Nanobody substitutions against a Micrarchaeota DUF192 protein

The target is a DUF192 domain-containing protein from unclassified Candidatus Micrarchaeota, possibly one domain of it.

Target sequence: MVQVRKKANKRVLWPYCATASTHFRKMKGIMFKKAFEPLLFDFDEEGTRRNAIHSFFCPQFDAVFLDSSKKIVDVIPQIKPWNPFIVPAKPARYLIETPAGDAKRVRVKIGMQLEWK

Starting nanobody, numbered sequentially rather than by an antibody scheme: QVKLQQSGGGLVQPGGSLRLSCAASESISSFNFMGWYRQAPGNQRELVATIARDGITAYADSVKGRFTISRDNAKNTVYLQMNNLEPGDTAVYYCNLARLTSKGTPYNYWGQGTQVTVSS

Folding the sequences together gives this model.
């Protein structure tokens, strides 16, 4: 579990964010869940198509993509299930998957710098 | 290089049945998801039916009870049985096989599409 904050003013966006730390967790993500905590994912390398995601068997969610400096580069809200290929608009290294509507609730914006510990 | 060959589409009267087939050039047991999507003119491609490697299925609400997805691992083929067809089922149907990397990245393979037309 990590806390995710806006770097500029330390505003807490997500006090408890799960991390995808195993191959199984990284592959499965939020699949088959009705409710879930925000999930932080590290792709290890920055990219677009190589860091695509899917929504097979997922609840509806928001995707927040960040580059290597942890700056938000794409926000895709209200992703419906059964989308086989979802690509960030700009190269991304990190992804936060949140319950649908949560990205708006915490007021994330493209260009916002995040940090977590 | 996975190739998907579709067959079984065509013109049918309302209330009729069709079976779509999608033959893969390699073992379908290596894929995490197998499914059928459809696209009518002016619309986005939408799910019709999917089956996961472990056999769990999901269907669009509009086809539940009328369509059945199945697979034959020995023939490397995915099927869609479509019964009680309606004019609203008219679309190009695409089969999809998806494989996930250990990091969850999807690789998708699509068939060429087959037209299904439901008209009197």
């Amino acid at each position: 579990m990590v806390q995710v904050r806006k770097k500029a003013n330390k505003r807490v966006l997500w006090p408890y964010c799960a991390t995808a730390s195993t191959h199984f967790r990284k592959m499965k993500g939020i699949m088959f869940k009705k409710a879930f905590e925000p999930l932080l994912f590290d792709f290890d390398e920055e990219g677009t198509r190589r860091n695509a995601i899917h929504s097979f068997f997922c609840p509806q969610f928001d995707a927040v993509f960040l580059d290597s400096s942890k700056k938000i580069v794409d926000v895709i809200p209200q992703i419906k299930p059964w989308n086989p290929f979802i690509v960030p608009a700009k190269p991304a290294r990190y992804l936060i998957e949140t319950p649908a509507g949560d990205a708006k609730r915490v007021r994330v914006k493209i260009g916002m710098q995040l940090e977590w510990k | 290089q996975v190739k998907l060959q579709q067959s079984g589409g065509g013109l049918v009267q309302p209330g009729g049945s069709l079976r779509l087939s999608c033959a893969a050039s390699e073992s379908i047991s290596s894929f995490n998801f197998m499914g059928w999507y459809r696209q009518a003119p002016g619309n986005q491609r939408e799910l019709v039916a999917t089956i996961a490697r472990d056999g769990i299925t999901a269907y669009a609400d509009s086809v539940k009870g009328r369509f059945t997805i199945s697979r034959d691992n020995a023939k490397n083929t995915v099927y869609l049985q479509m019964n009680n067809l309606e004019p609203g089922d008219t679309a190009v149907y695409y089969c999809n096989l998806a494989r996930l990397t250990s990091k969850g990245t999807p690789y998708n393979y699509w068939g060429q599409g087959t037209q299904v037309t439901v008209s009197s």

All structures and binding effects here are computed, and only experiments could confirm them.

The first variant makes Thr101→Asn and Ser102→Pro in the nanobody's CDR3. Both original residues graze target Met27, and Ser102 also brushes target His23 and Lys26. The pair is computed to be unfavorable, and the starting design remains the incumbent. The variant cannot be placed reliably on the target, so its contacts offer no explanation.

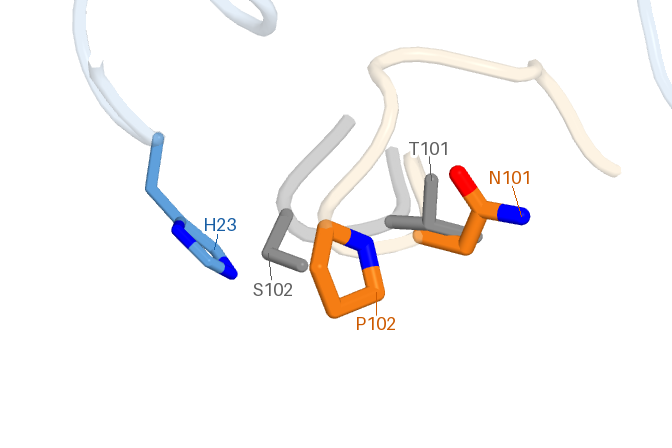
Ser102→Pro and Thr101→Asn near target His23, with old side chains gray, new ones orange and target residues blue. These views use one predicted model apiece and draw its polar contacts as dashes; a bond that most other predictions lack is treated as absent in the text.

Next come Ala58→Tyr in CDR2 with Ala98→Val and Pro106→Val in CDR3. Ala58 lies against target Trp82, Ala98 against target Phe56, and Pro106 against target Ala52, Ile53 and His54. The modelled interface improves, and this variant becomes the incumbent. Tyr58 stays on Trp82, Val98 adds target Pro84, and Val106 sits against target Ile53 and Phe85. Binder Asn96 now meets Pro84, while binder Asn108 shifts to Phe85, losing its hydrogen bond to the Pro84 backbone. Fuller coverage of these nonpolar loops may explain the gain, though no substitution is isolated.

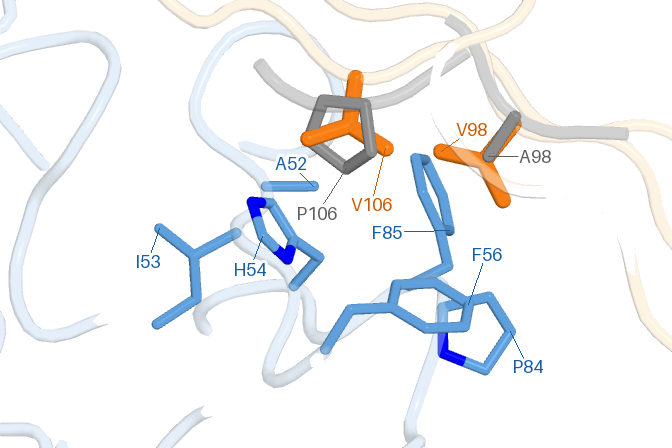
Pro106→Val and Ala98→Val with target Ala52, Ile53, His54, Phe56, Pro84 and Phe85.

Phe33→Lys in CDR1 is paired with Asn108→Ile in CDR3. Phe33 nestles among target Met31, His54, Phe56 and Phe57, and Asn108 rests on target Phe85. This is a much poorer predicted binder, with no dependable placement, and is dropped. Burying a charge in a largely aromatic patch is probably costly, although Ile108 may contribute.

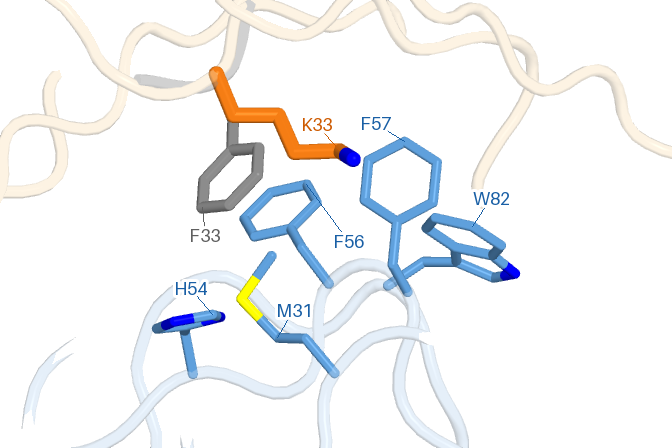
Phe33→Lys, overlaid on the earlier design's pose, with target Met31, His54, Phe56, Phe57 and Trp82.

Another variant combines Asp54→Gly in CDR2 with Ser102→Pro. Binder Asp54 has no consistent target contact, and the Ser102 backbone hydrogen-bonds to target His23. The variant is predicted to bind more tightly and replaces the incumbent. Gly54 also lacks steady contact, and Pro102 only skims target His23 and Met27, so contacts do not explain the gain. Proline may stiffen CDR3, but its earlier appearance in a losing pair suggests that any benefit depends on context.

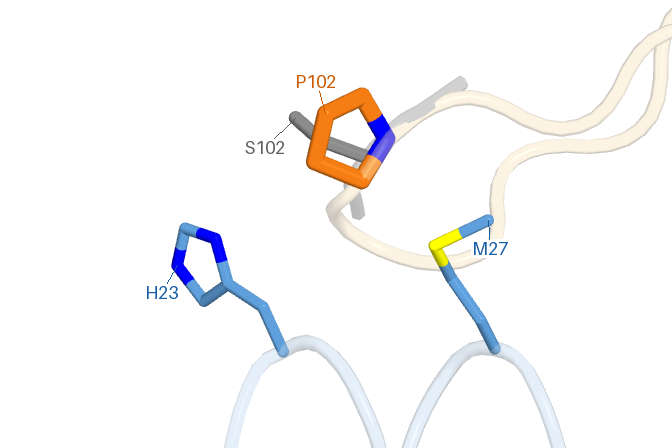
Ser102→Pro beside target His23 and Met27.

Phe33→Asp comes with Thr50→Ile in CDR2, altering the ring that meets target Met31, His54, Phe56 and Phe57 and a threonine that leans on target Trp82. The modelled interface deteriorates sharply, and the incumbent stands. No reliable pose emerges. With both charges now faring badly at position 33, loss of the ring is a plausible common cause.

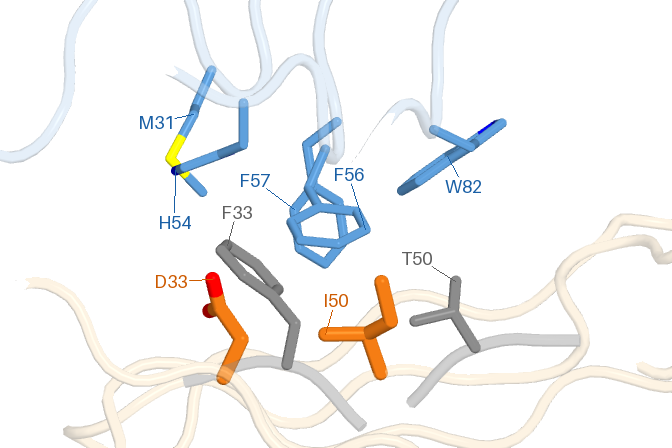
Phe33→Asp and Thr50→Ile with target Met31, His54, Phe56, Phe57 and Trp82.

In CDR3, Pro102→Ser and Thr105→Arg replace residues that lightly touch the target, the proline at His23 and Met27 and the threonine at Arg50. The variant is predicted to bind far more weakly and is discarded. Ser102 keeps the light contacts, while Arg105 lies against target Arg50 and hydrogen-bonds to its backbone. Binder Asn108 regains its bond to target Pro84, but binder Val106 leaves target Phe85. Repulsion between the arginines may outweigh the new bonds, and losing the proline may add to the cost.

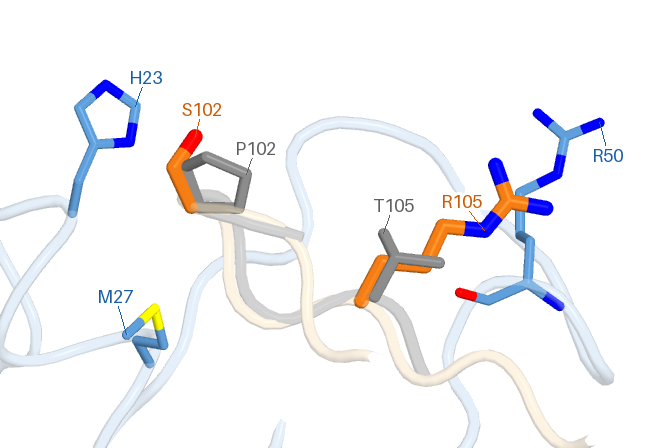
Pro102→Ser and Thr105→Arg with target His23, Met27 and Arg50.

Asn32→Asp and Phe33→Met change adjacent CDR1 residues. Asn32 just reaches target Met27, while Phe33 occupies the patch around target Phe56 and Phe57. These substitutions are computed to be strongly unfavorable and are not kept. The pose is uncertain. Methionine is nonpolar, which hints that this site needs a ring's shape as well, although the new charge at position 32 could also be responsible.

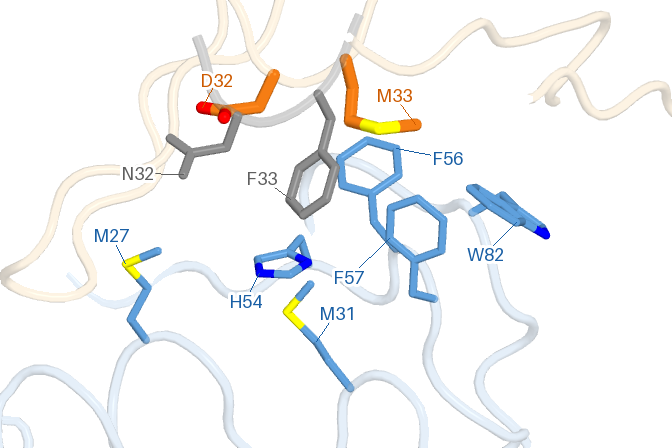
Phe33→Met and Asn32→Asp with target Met27, Met31, His54, Phe56, Phe57 and Trp82.

The next variant carries Ile56→Leu in CDR2 and Gly104→Gln in CDR3. Ile56 contacts target Phe32 and Phe57, and Gly104 grazes target Met27. It is a far poorer predicted binder, leaving the incumbent in place. Leu56 keeps both partners and Gln104 presses against target Lys26 and Met27, so lost contacts are not the explanation. The loop may need glycine's backbone freedom.

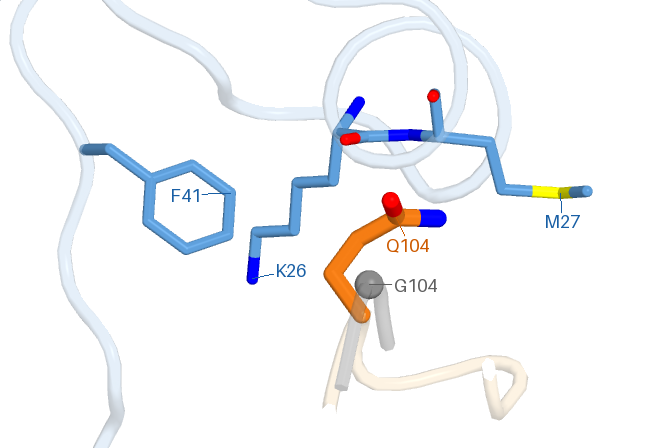
Gly104→Gln beside target Lys26, Met27 and Phe41.

Asn96→Ser and Gly104→Ser put serines into CDR3, where Asn96 meets target Pro84 and Gly104 skims target Met27. The modelled interface deteriorates greatly, and neither is retained. The variant has no trustworthy placement. Even a small side chain may be too much at position 104, or the shorter Ser96 may fall short of Pro84.

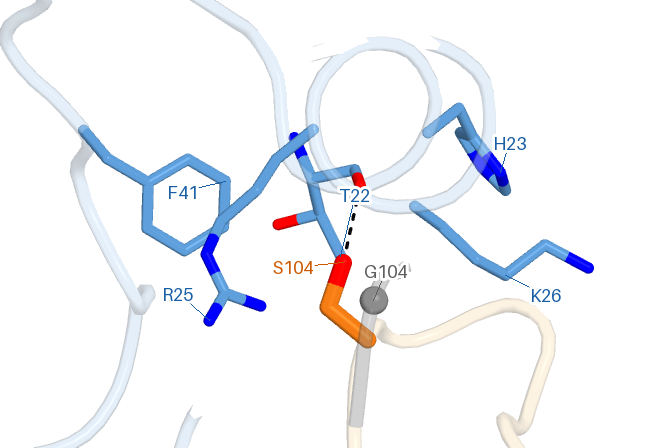
Gly104→Ser with target Thr22, His23, Arg25, Lys26 and Phe41.

Leu100→Thr and Thr101→Tyr alter the middle of CDR3. Leu100 rests against target His54, and Thr101 brushes target Met27. Binding is predicted to be much weaker, so the incumbent stays. With no reliable pose the cause is unclear, but threonine may cover His54 poorly, or tyrosine may crowd the helix bearing Met27.

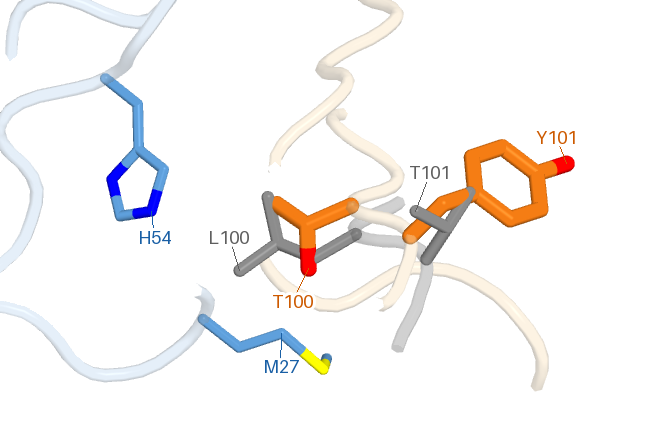
Leu100→Thr and Thr101→Tyr near target Met27 and His54.

Val98→Ala and Leu100→Phe shrink one CDR3 side chain and enlarge another. Val98 spans target Phe56 and Pro84, and Leu100 meets target His54. The combination is computed to be highly unfavorable and is set aside. Its placement is again doubtful. Alanine probably gives up nonpolar contact, and a rigid ring may not fit leucine's space.

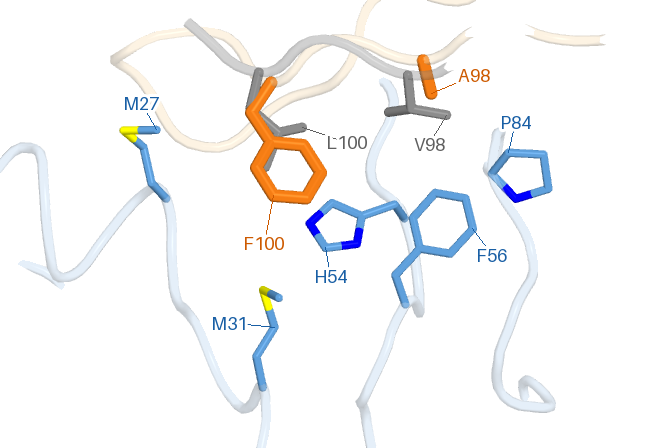
Leu100→Phe and Val98→Ala with target Met27, Met31, His54, Phe56 and Pro84.

Leu100→Glu and Lys103→Val replace the leucine against target His54 and a CDR3 lysine that grazes target Lys26. The result is a much poorer predicted binder and is not adopted. Glu100 lies against His54 and hydrogen-bonds to it, while Val103 brushes target His23. Binder Asn108 again bonds to the target Pro84 backbone as binder Val106 loses target Phe85. One hydrogen bond may not repay partly burying a charge, and all the replacements at position 100 are consistent with a preference for leucine's size and nonpolar character.

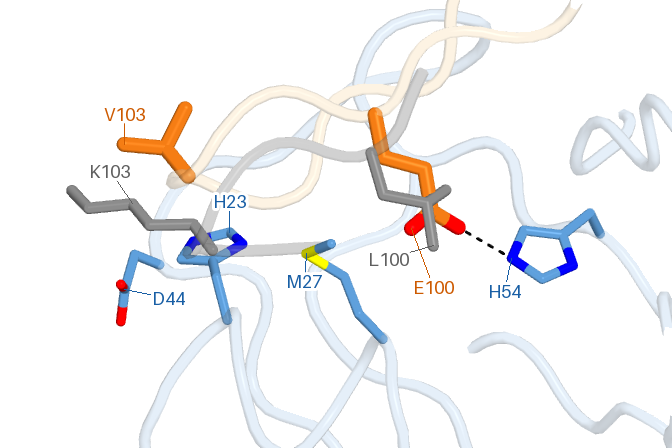
Leu100→Glu and Lys103→Val with target His23, Met27, Asp44 and His54.

Ala52→Leu in CDR2 accompanies Thr101→Asn. Binder Ala52 touches target Phe57, and Thr101 skims target Met27. The modelled interface improves, making this the incumbent. Leu52 reaches target Phe32 as well as Phe57, while Asn101 stays marginal. Binder Leu100 gains target Met27, and binder Lys103 settles against target Phe43 and hydrogen-bonds to target Asn51. Leucine filling space beside the phenylalanines is a likely reason, though the CDR3 adjustments may matter too.

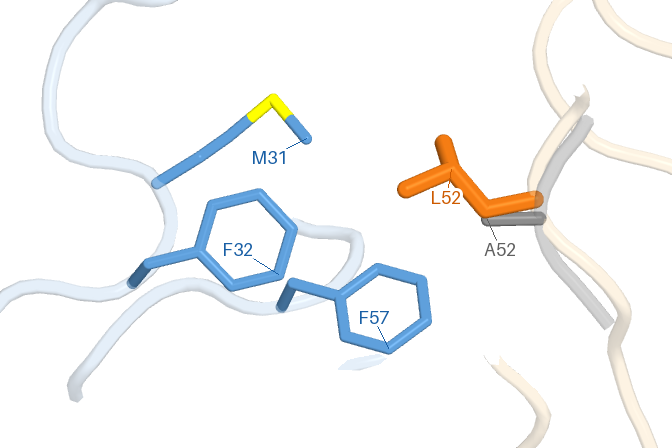
Ala52→Leu with target Met31, Phe32 and Phe57.

Arg53→Ser and Thr57→Leu change CDR2 residues that have no persistent contact with the target. The pair is computed to be favorable and is carried forward. Neither new residue makes steady contact either, so any effect is presumably indirect, perhaps through the loop's shape or charge.

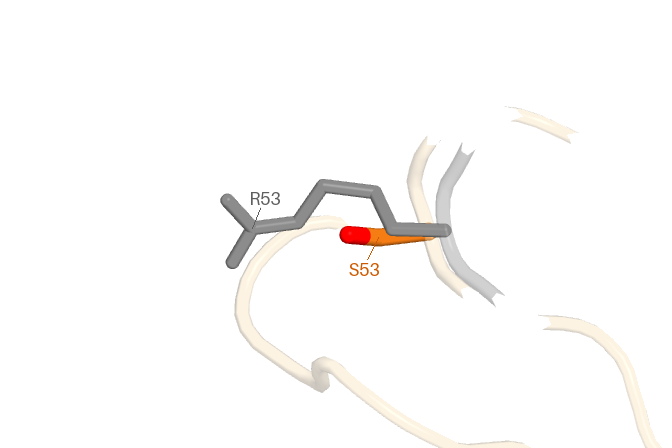
Arg53→Ser, with no target residue close enough to draw.

Lys103→Trp, Gly104→Leu and Thr105→Trp add bulk to CDR3. Lys103 and Thr105 both touch target Phe43 and Asn51, with the lysine near the like charge of target Arg50 and the threonine hydrogen-bonded to its backbone. Gly104 grazes target Lys26, Met27, Phe43 and Ile53. The variant is predicted to bind far more weakly, and the incumbent holds. No credible pose is found; the large side chains probably overfill this site and sacrifice its hydrogen bonds.

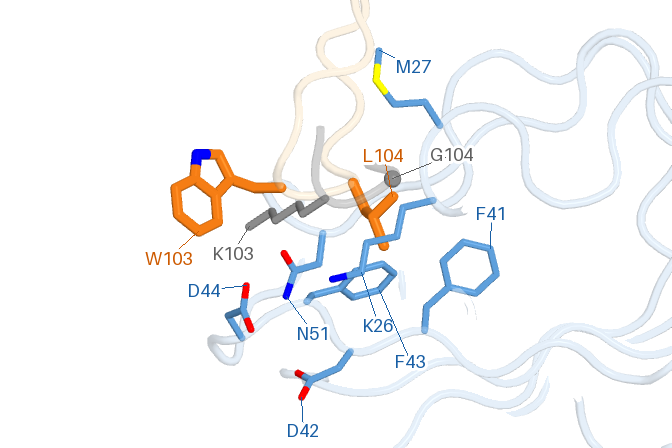
Gly104→Leu and Lys103→Trp, overlaid on the earlier design's pose, with target Lys26, Met27, Phe41, Asp42, Phe43, Asp44 and Asn51.

Leu52→Ala and Tyr58→Ala restore starting residues in CDR2, where Leu52 contacts target Phe32 and Phe57, and Tyr58 contacts target Phe57 and Trp82. The modelled interface deteriorates, and the reversions are rejected. Ala58 keeps its partners, but binder Ala52 loses Phe32 and binder Thr50 loses Phe57. This suggests that bulk helps at one or both positions.

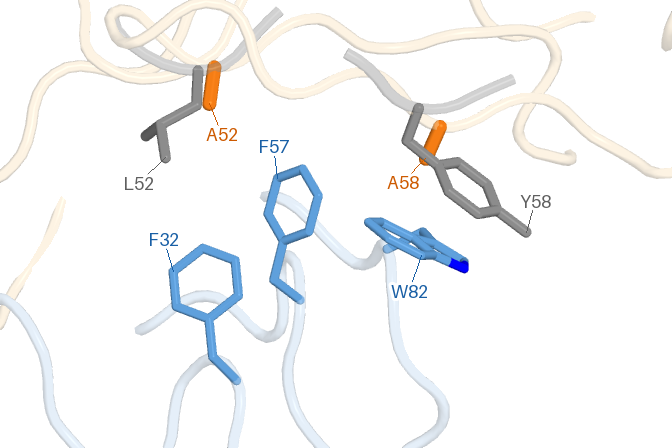
Tyr58→Ala and Leu52→Ala with target Phe32, Phe57 and Trp82.

The best design is the incumbent carrying Ala52→Leu, Arg53→Ser, Asp54→Gly, Thr57→Leu, Ala58→Tyr, Ala98→Val, Thr101→Asn, Ser102→Pro and Pro106→Val. It is a far better predicted binder than the start, and its interface is modelled with confidence.

Final sequence: QVKLQQSGGGLVQPGGSLRLSCAASESISSFNFMGWYRQAPGNQRELVATILSGGILYYADSVKGRFTISRDNAKNTVYLQMNNLEPGDTAVYYCNLVRLNPKGTVYNYWGQGTQVTVSS

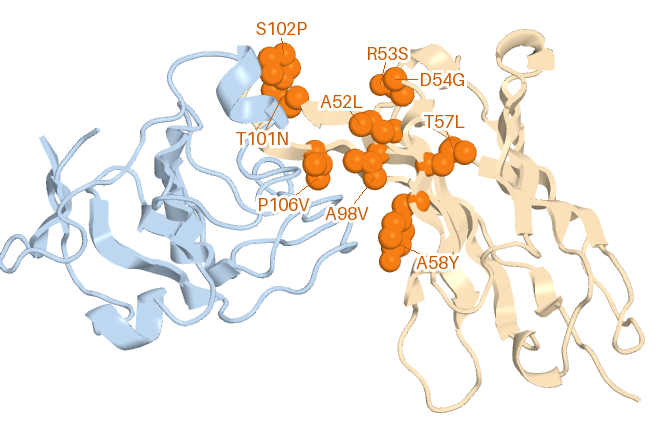
The final complex, with the target pale blue, the nanobody pale orange and side chains that differ from the start as orange spheres.

The predictions favor close nonpolar coverage of this target's aromatic loops, although every substitution was tried alongside others. Binder Phe33 supplies a ring among target Met31, His54, Phe56 and Phe57. Binder Leu52, Ile56 and Tyr58 give aliphatic and aromatic bulk around target Phe32, Phe57 and Trp82. In CDR3, medium-sized aliphatic residues are preferred: Val98 against target Phe56, Leu100 against target Met27 and His54, and Val106 against target Ile53 and Phe85, with a backbone hydrogen bond to target Ala52. Binder Tyr37, Leu47 and Trp110, never varied, cover target Trp82 and Pro84 from the framework.

At the CDR3 tip, the models favor Pro102 and Gly104, with Lys103 and Thr105 hydrogen-bonding to target Asn51 and the Arg50 backbone. They argue against removing the ring at binder position 33, placing charge at 33 or 100, adding a side chain at 104, putting arginine at 105 beside target Arg50, or crowding the tip with large residues.